# Mutating a nanobody against a BLUF domain-containing protein

The target is a BLUF domain-containing protein from Puniceibacterium.

Target sequence: MSHLRLIYASRPFGFDPGTLNGVLLDSRRCNLRDDITGALITRADLFLQLLEGPPDKVNAAYDRIRRDDRHIEIRELVRRDADTRLFAGWAMRDDPARSWLWSREELAAGALDTASESEVEAVFVRVWREALN

Starting nanobody, numbered sequentially along the chain: QVQLVESGGGSVQPGESLRLSCQASGRISSFQAMAWYRQAPGKQRELVARIFDPSLTEYGDSAWGRFTISRDNTRNTVYLQMTSLNVEDTAVYYCNGLYVGRFNPDDMEDYWGRGTQVTVSS

Predicted structure:
């Protein structure tokens, strides 16, 4: 069974715990309904999110995400078919950004412009591996 | 229950290549990841390679640059292509499948094959 895997980055608009909790609640509810699984990596200057599921549902979710005013500068990084789900256990796993992720300075210098799809996916593989241990 | 059966092991000389196969009794796409591990005598089992899908793989330090993991969903088979083998690659090689329940991370289970012996000797 084929899924759409989509990864995007954005900049939170007004990052605070209440805003993040609202994003997670909305995401989890919609994702359970739509058979979407994924993870959201968070930092004050960065949302980095992976969505996996039925293509029509993932595309609809991404359309809603692009219209959501809780973040700006939305940027698609990966869009491809995948045979498996990297975060099958979660409607939306949330993870604070780790020290090994791109720094604020690296992002400002254009790190996402030069990152390959493999490098972006490798971030989520590492989060997955660290979460299982 | 899904069963995993390894094949393709054997004895080879240093520098030679060998291809291991892992046949699953069920659909390998139902696993979140498939992997090859190995265990040499007196050592702990170590990751050789893992595959999530055809374009998303990772390798253990001992395999980097020499081994390639791949999968064929229509044959329900995972492969390990080994090249430039040396004596230190002598081990039993195990196929592994990791199942994770949808929306239930506590529903996690490792499936293991019985292993296939690889012996590299001059």
């Amino acid at each position: 069974m084929s899924h759409l895997r989509l990864i995007y980055a954005s900049r939170p608009f007004g990052f605070d715990p209440g805003t993040l909790n609202g994003v997670l609640l909305d995401s989890r509810r919609c994702n359970l309904r739509d058979d979407i699984t994924g993870a959201l990596i968070t930092r004050a200057d960065l949302f980095l999110q992976l969505l996996e599921g039925p293509p029509d549902k993932v595309n609809a979710a991404y359309d809603r995400i692009r219209r959501d005013d809780r973040h700006i500068e939305i940027r698609e990084l990966v869009r491809r078919d995948a045979d498996t789900r990297l975060f099958a256990g979660w409607a939306m796993r949330d993870d604070p950004a780790r020290s090994w992720l791109w720094s604020r300075e690296e992002l400002a210098a254009g790190a996402l412009d030069t990152a390959s799809e493999s490098e972006v996916e490798a971030v989520f593989v590492r989060v997955w591996r660290e979460a299982l241990n | 229950q899904v069963q995993l059966v390894e094949s393709g092991g054997g004895s080879v000389q240093p520098g030679e290549s060998l291809r291991l196969s892992c046949q699953a009794s069920g659909r390998i796409s139902s696993f979140q990841a498939m992997a090859w591990y190995r265990q040499a005598p007196g050592k702990q089992r170590e990751l050789v390679a893992r595959i999530f899908d055809p374009s998303l793989t990772e390798y253990g330090d001992s395999a980097w640059g020499r081994f390639t993991i791949s999968r064929d969903n229509t044959r329900n088979t995972v492969y390990l292509q080994m090249t430039s083998l040396n004596v230190e690659d002598t081990a039993v090689y195990y196929c592994n499948g990791l199942y994770v329940g949808r929306f239930n991370p506590d529903d996690m289970e490792d499936y293991w094959g019985r292993g296939t012996q690889v012996t590299v000797s001059s």

Every structure here is a prediction, and every statement about binding is inferred from those structures, never measured.

## Around the target's Trp128 and Leu132

What does Met108Arg do in the nanobody's CDR3? Predicted binding is stronger, and this mutant becomes the parent, the design that further mutations build on. Arginine packs against the target's Leu132 as methionine did, probably using its hydrocarbon stem. The nanobody's Gln32 also gains hydrogen bonds to the target's Trp128 and Arg85 backbone, which may contribute.

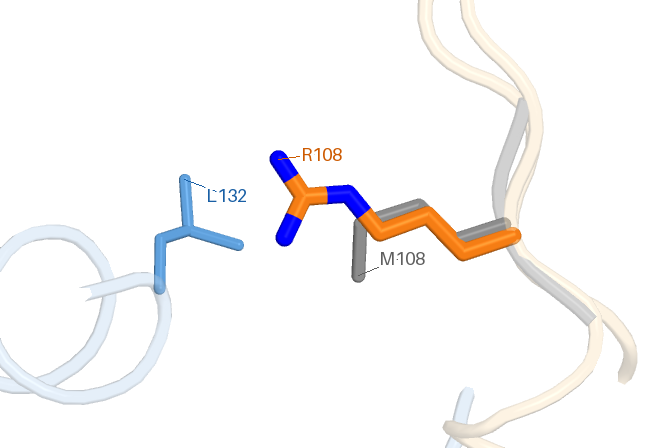
Met108Arg beside the target's Leu132, with the old side chain gray, the new one orange and target residues blue. These views use one predicted model apiece and draw its polar contacts as dashes; the discussion ignores those that don't recur across predictions.

How do two aromatics fare in Arg50Phe/Arg108Trp? The calculation strongly disfavors them and finds no reliable pose. In the parent, these arginines rest against the target's Trp128 and Leu132. Rigid rings may fit poorly where flexible chains lay, though either mutation could be responsible.

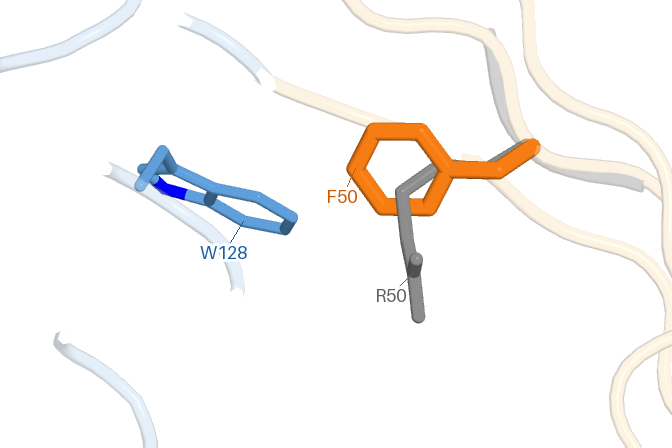
Arg50Phe overlaid on the parent's pose, with the target's Trp128.

## The CDR2 and CDR3 contact patches

What about Pro54Tyr/Leu56Ala/Phe103Tyr? Predicted binding is much weaker, and the pose is uncertain. The parent's Pro54 only grazes the target's Asp83, but Leu56 packs against target Glu121 and Val125, and Phe103 nestles among target Leu32, Asp35, Ile36, Thr37, Trp90 and Ala91. Shortening the leucine or adding a hydroxyl to the ring could each spoil a fit.

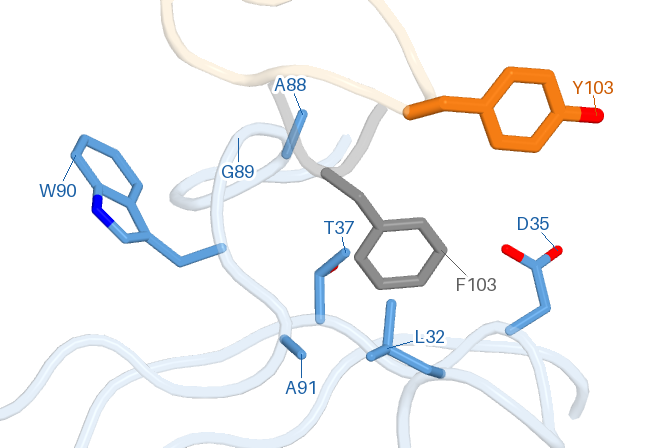
Phe103Tyr overlaid on the parent's pose, with target residues including Leu32, Thr37 and Trp90.

How does the polar set Leu56Asn/Glu58Gln/Gly101Ser compare? It is heavily disfavored, with no dependable modelled pose. Gly101 hardly meets the target, so likelier costs are losing leucine's hydrophobic surface and neutralizing Glu58, which forms a salt bridge with the target's Arg129.

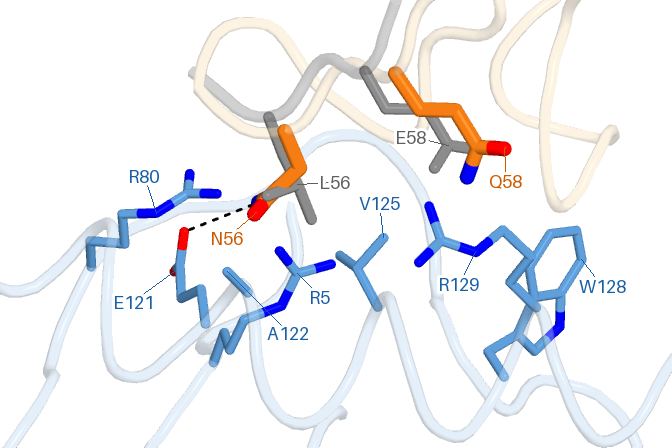
Leu56Asn/Glu58Gln with target residues including Glu121, Val125 and Arg129.

What happens to CDR3 with Val100Phe/Gly101Ile/Asn104Leu? Predicted binding falls sharply. Phe100 packs against the target's Ala88, which valine only brushed, but Ile101 makes no lasting contact and position 104 loses its backbone hydrogen bond to target Gly89. Phe103 also leaves target Leu32, Asp35 and Ile36, suggesting that the loop shifts.

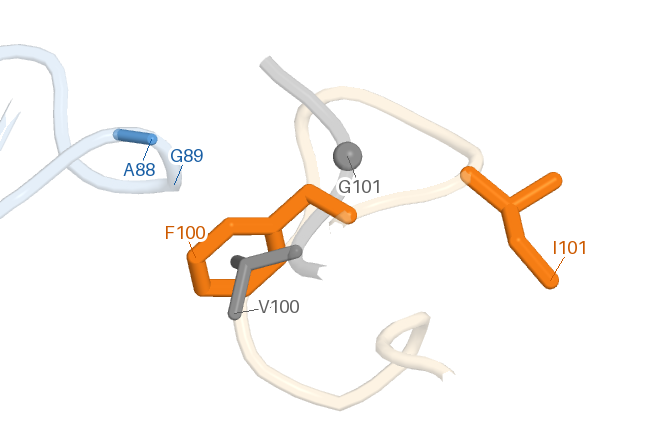
Val100Phe/Gly101Ile beside the target's Ala88 and Gly89.

What follows from Gln32Lys/Phe52Asn/Arg102Trp, one mutation in each CDR? The calculation is far less favorable and cannot place the nanobody confidently. The mutations put at risk Gln32's hydrogen bonds, Phe52's packing against target Leu86, Val125 and Trp128, and Arg102's salt bridge with target Asp35. Their effects cannot be separated.

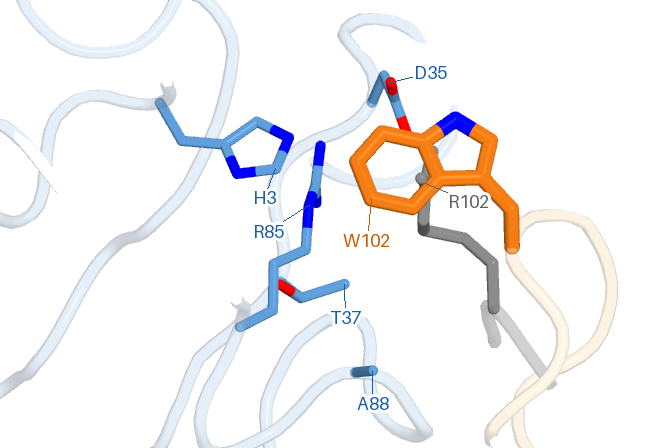
Arg102Trp overlaid on the parent's pose, with target residues including Asp35, Thr37 and Arg85.

Where does Asp53Asn/Leu56Phe/Gly101Asn land? Far below the parent in predicted binding, without a trustworthy pose. Asp53 forms salt bridges with the target's Arg5 and Arg80, which neutral asparagine cannot reproduce. A ring at 56 or a side chain at 101 may add to the cost.

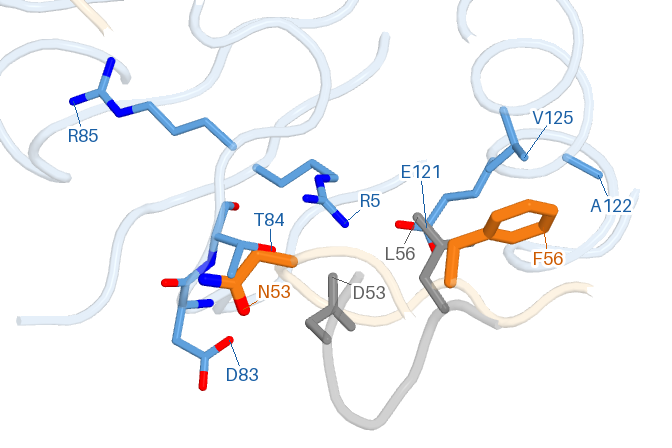
Asp53Asn/Leu56Phe overlaid on the parent's pose, with target residues including Arg5, Glu121 and Val125.

And Arg50Met/Arg102Trp/Phe103Thr? Predicted binding is again much weaker, with no convincing pose. Methionine might still cover the target's Trp128, but tryptophan cannot pair by charge with target Asp35, and threonine is probably too small to replace Phe103's ring.

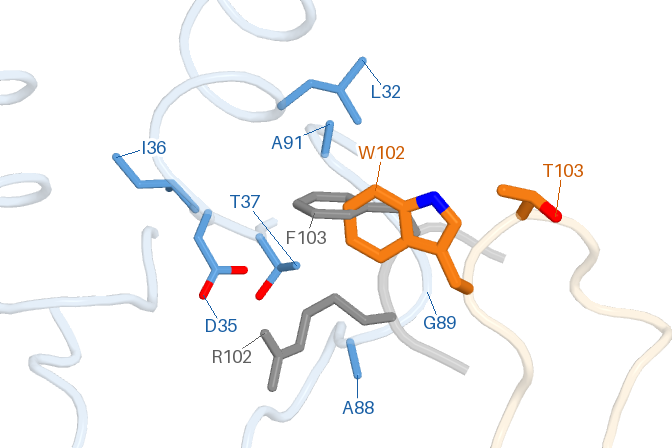
Arg102Trp/Phe103Thr overlaid on the parent's pose, with target residues including Leu32, Asp35 and Ala91.

What does Gly101Pro do alone? Predicted binding is essentially unchanged, so the parent stays. Like glycine, proline only skims the target's Ala88 and Gly89, while neighboring Val100 now packs against Ala88. The loop apparently tolerates a stiffer backbone here.

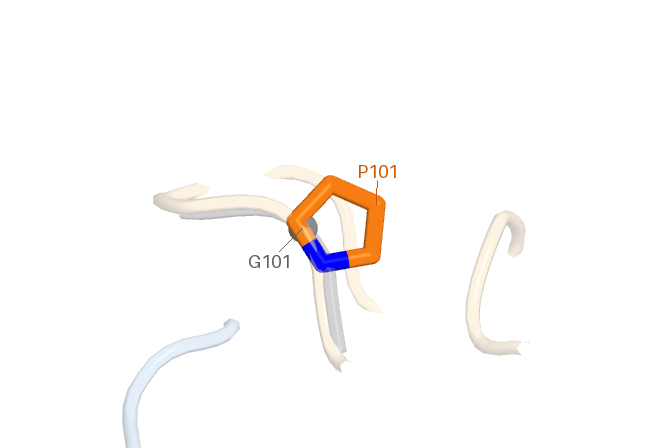
Gly101Pro, with no target residue close enough to be drawn.

How does Leu56Tyr/Leu98Ile/Phe103Leu perform? It is strongly disfavored by the calculation, leaving the pose unresolved. The parent's Leu98 lies against the target's Trp128, and isoleucine moves its branch point. With position 56 enlarged and 103 reduced as well, the result suggests that shape matters beyond hydrophobicity.

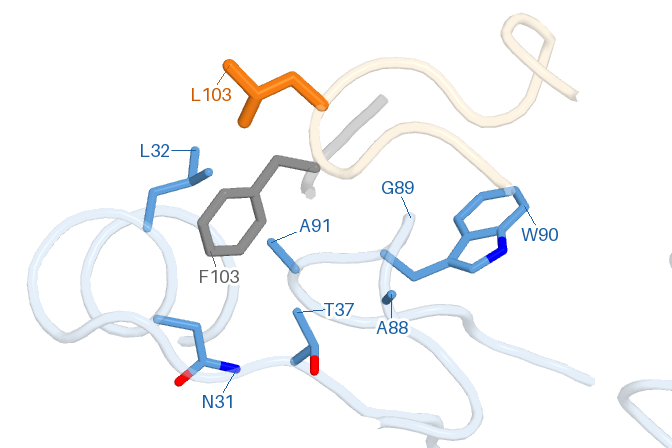
Phe103Leu with target residues including Leu32, Thr37 and Trp90.

## Along the target's Val125, Trp128 and Arg129

What comes of Ala33Ser/Glu58Asp? The calculation favors this mutant, which becomes the parent. The shorter Asp58 keeps the salt bridge to the target's Arg129 and adds packing against it and target Val125. Ser33 lightly touches target Trp128, where alanine made no stable contact. Val100 packs against target Ala88, while Gln32 loses the hydrogen bonds it gained earlier. The closer fit at 58 may help, but neither mutation is tested alone.

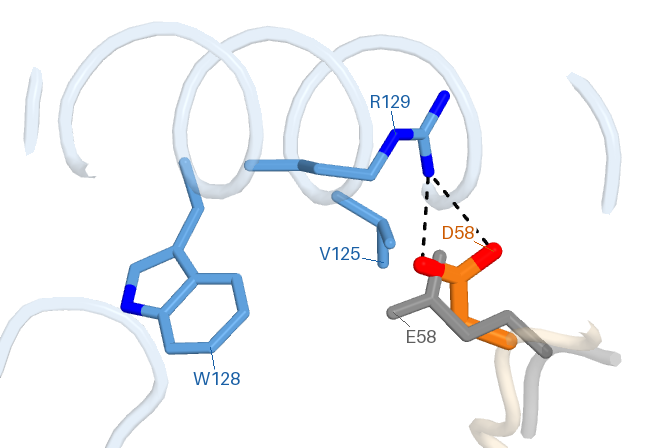
Glu58Asp with the target's Val125, Trp128 and Arg129.

What is the effect of Arg50Val? Predicted binding is weaker. Valine still packs against the target's Trp128, and Ser33 now does too, but Leu98 loses its contact with that ring. Arginine may better support the arrangement of side chains around it.

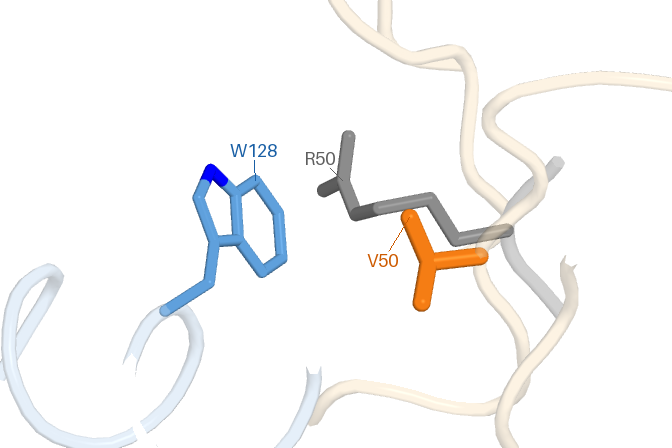
Arg50Val beside the target's Trp128.

How does CDR2 respond to Asp53Trp/Leu56Ile/Asp58Arg? Predicted binding drops steeply, and no firm pose emerges. Isoleucine reshapes the contact with target Val125, and both acids that paired with target arginines are gone. Arg58 would also face the target's Arg129, probably turning attraction into repulsion.

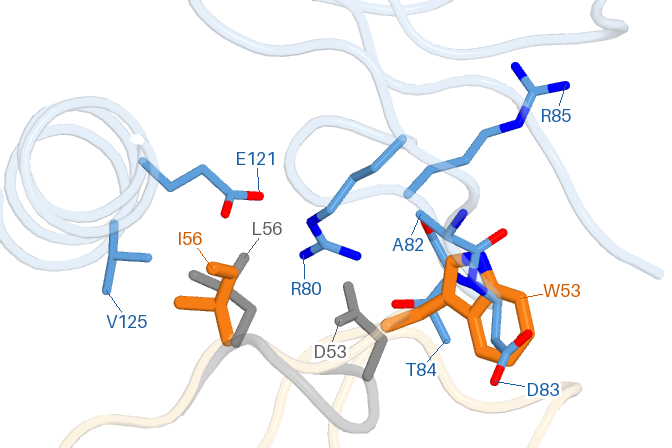
Asp53Trp/Leu56Ile overlaid on the parent's pose, with target residues including Arg80, Glu121 and Val125.

## The target's Asp83 to Trp90 loop and its neighbors

What does Ser29Thr/Gly101Pro/Pro105Ala bring? Stronger predicted binding, making this the new parent. In CDR1, Thr29 packs against the target's Asp83, which serine hardly reached. Ala105 keeps proline's packing on target Gly89 and Trp90 and adds a backbone hydrogen bond to Gly89, plausibly because alanine has the backbone NH that proline lacks. Pro101 still makes little contact and was neutral alone, so the other two are likelier contributors.

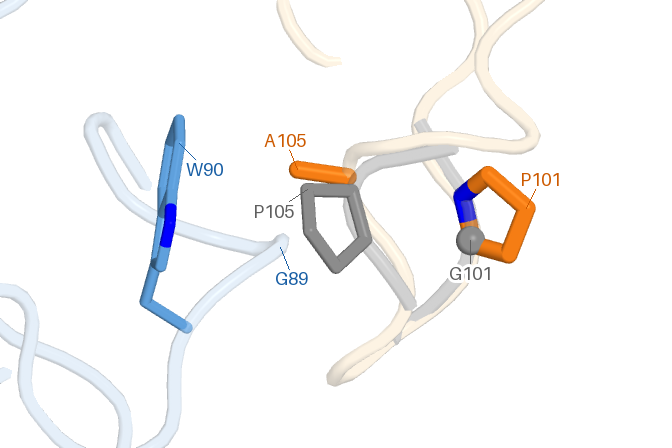
Gly101Pro/Pro105Ala beside the target's Gly89 and Trp90.

What about Phe31Gln/Pro101Leu/Phe103Ile? The calculation disfavors it by a wide margin. Position 31 still only grazes the target's Thr84, and Leu101 gains packing and a backbone hydrogen bond with target Gly89. However, Ile103 leaves the phenylalanine's site for target Phe87, Trp128, Ala131 and Leu132, Arg102 loses its salt bridge, and Asp53 nears the like-charged target Asp83. The new contacts apparently cannot offset this rearrangement.

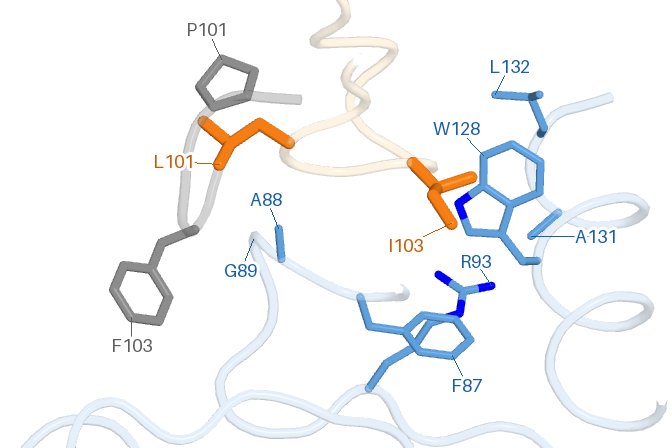
Pro101Leu/Phe103Ile with the parent overlaid on the mutant's pose, showing target residues including Phe87, Gly89 and Trp128.

How does Leu56Arg/Asp58Glu fare? Predicted binding is far weaker, with no credible pose. Glutamate at 58 paired with the target's Arg129 in earlier parents, so suspicion falls mainly on Arg56. Although target Glu121 is nearby, a long charged chain may be a poor substitute for leucine against target Val125.

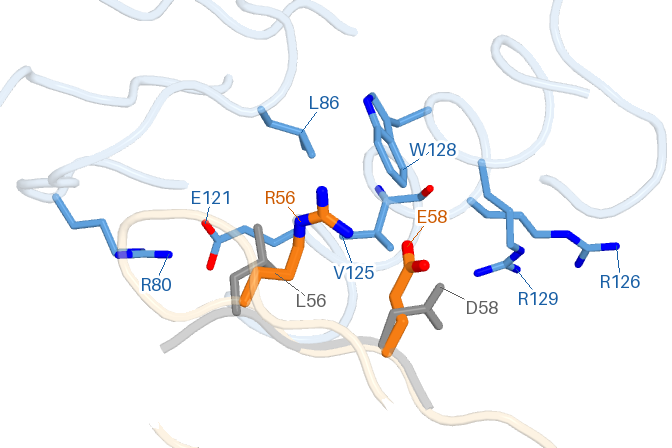
Leu56Arg/Asp58Glu overlaid on the parent's pose, with target residues including Glu121, Val125 and Arg129.

What changes with Arg102Lys? Predicted binding stays about level, and the parent is retained. Lysine keeps the salt bridge to the target's Asp35 and packs against it instead of target Thr37 and Arg85, while remaining near Arg85's positive charge. The charge seems to matter more than which side chain carries it.

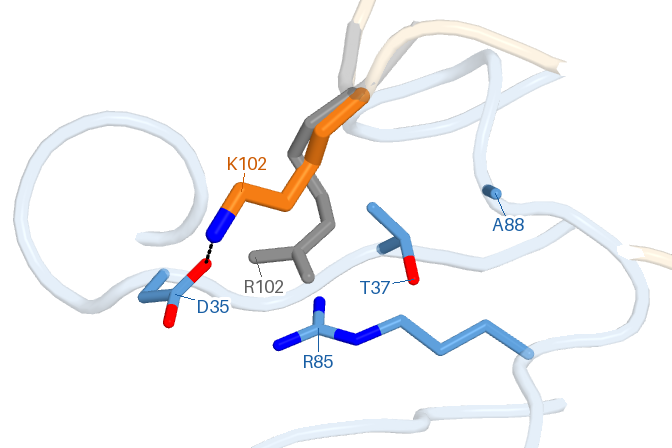
Arg102Lys with the target's Asp35, Thr37, Arg85 and Ala88.

## What this target wants from a binder

The best design carries Ser29Thr/Ala33Ser/Glu58Asp/Gly101Pro/Pro105Ala/Met108Arg, with a confidently modelled interface and much stronger predicted binding than the start.

Its sequence: QVQLVESGGGSVQPGESLRLSCQASGRITSFQSMAWYRQAPGKQRELVARIFDPSLTDYGDSAWGRFTISRDNTRNTVYLQMTSLNVEDTAVYYCNGLYVPRFNADDREDYWGRGTQVTVSS

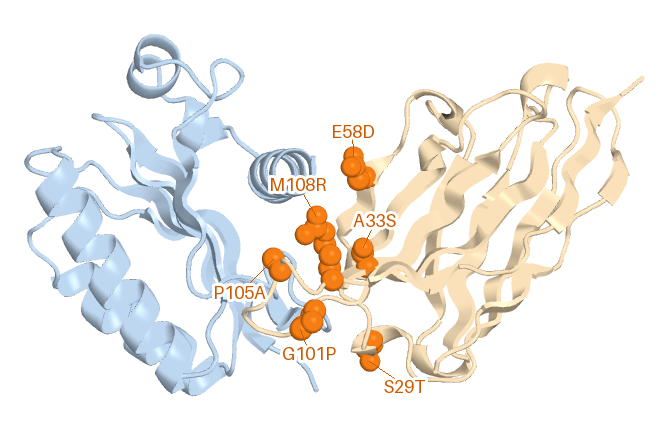
The whole final complex, with the target pale blue, the nanobody pale orange and side chains that differ from the start as orange spheres.

The predictions favor keeping the nanobody's main packing residues: Phe103 among target Leu32, Ile36, Thr37 and Ala91; Leu56 against target Glu121 and Val125; and Gln32, Arg50, Phe52 and Leu98 around target Trp128. Every mutant altering 56 or 103 is strongly disfavored, although each also carries other mutations.

They also favor matched charges: Asp53 facing target Arg5 and Arg80, an acid at 58 facing target Arg129, and arginine or lysine at 102 facing target Asp35. CDR3 should keep its backbone hydrogen bonds to target Ala88 and Gly89, with glycine or proline at 101.

The predicted gains come with modest changes, including Arg108 on target Leu132, Thr29 on target Asp83, the shorter acid at 58 and alanine at 105. The calculations argue against shortening Arg50 to valine, and against combinations that remove salt bridges, reshape the main packing residues or crowd CDR3 with bulky side chains.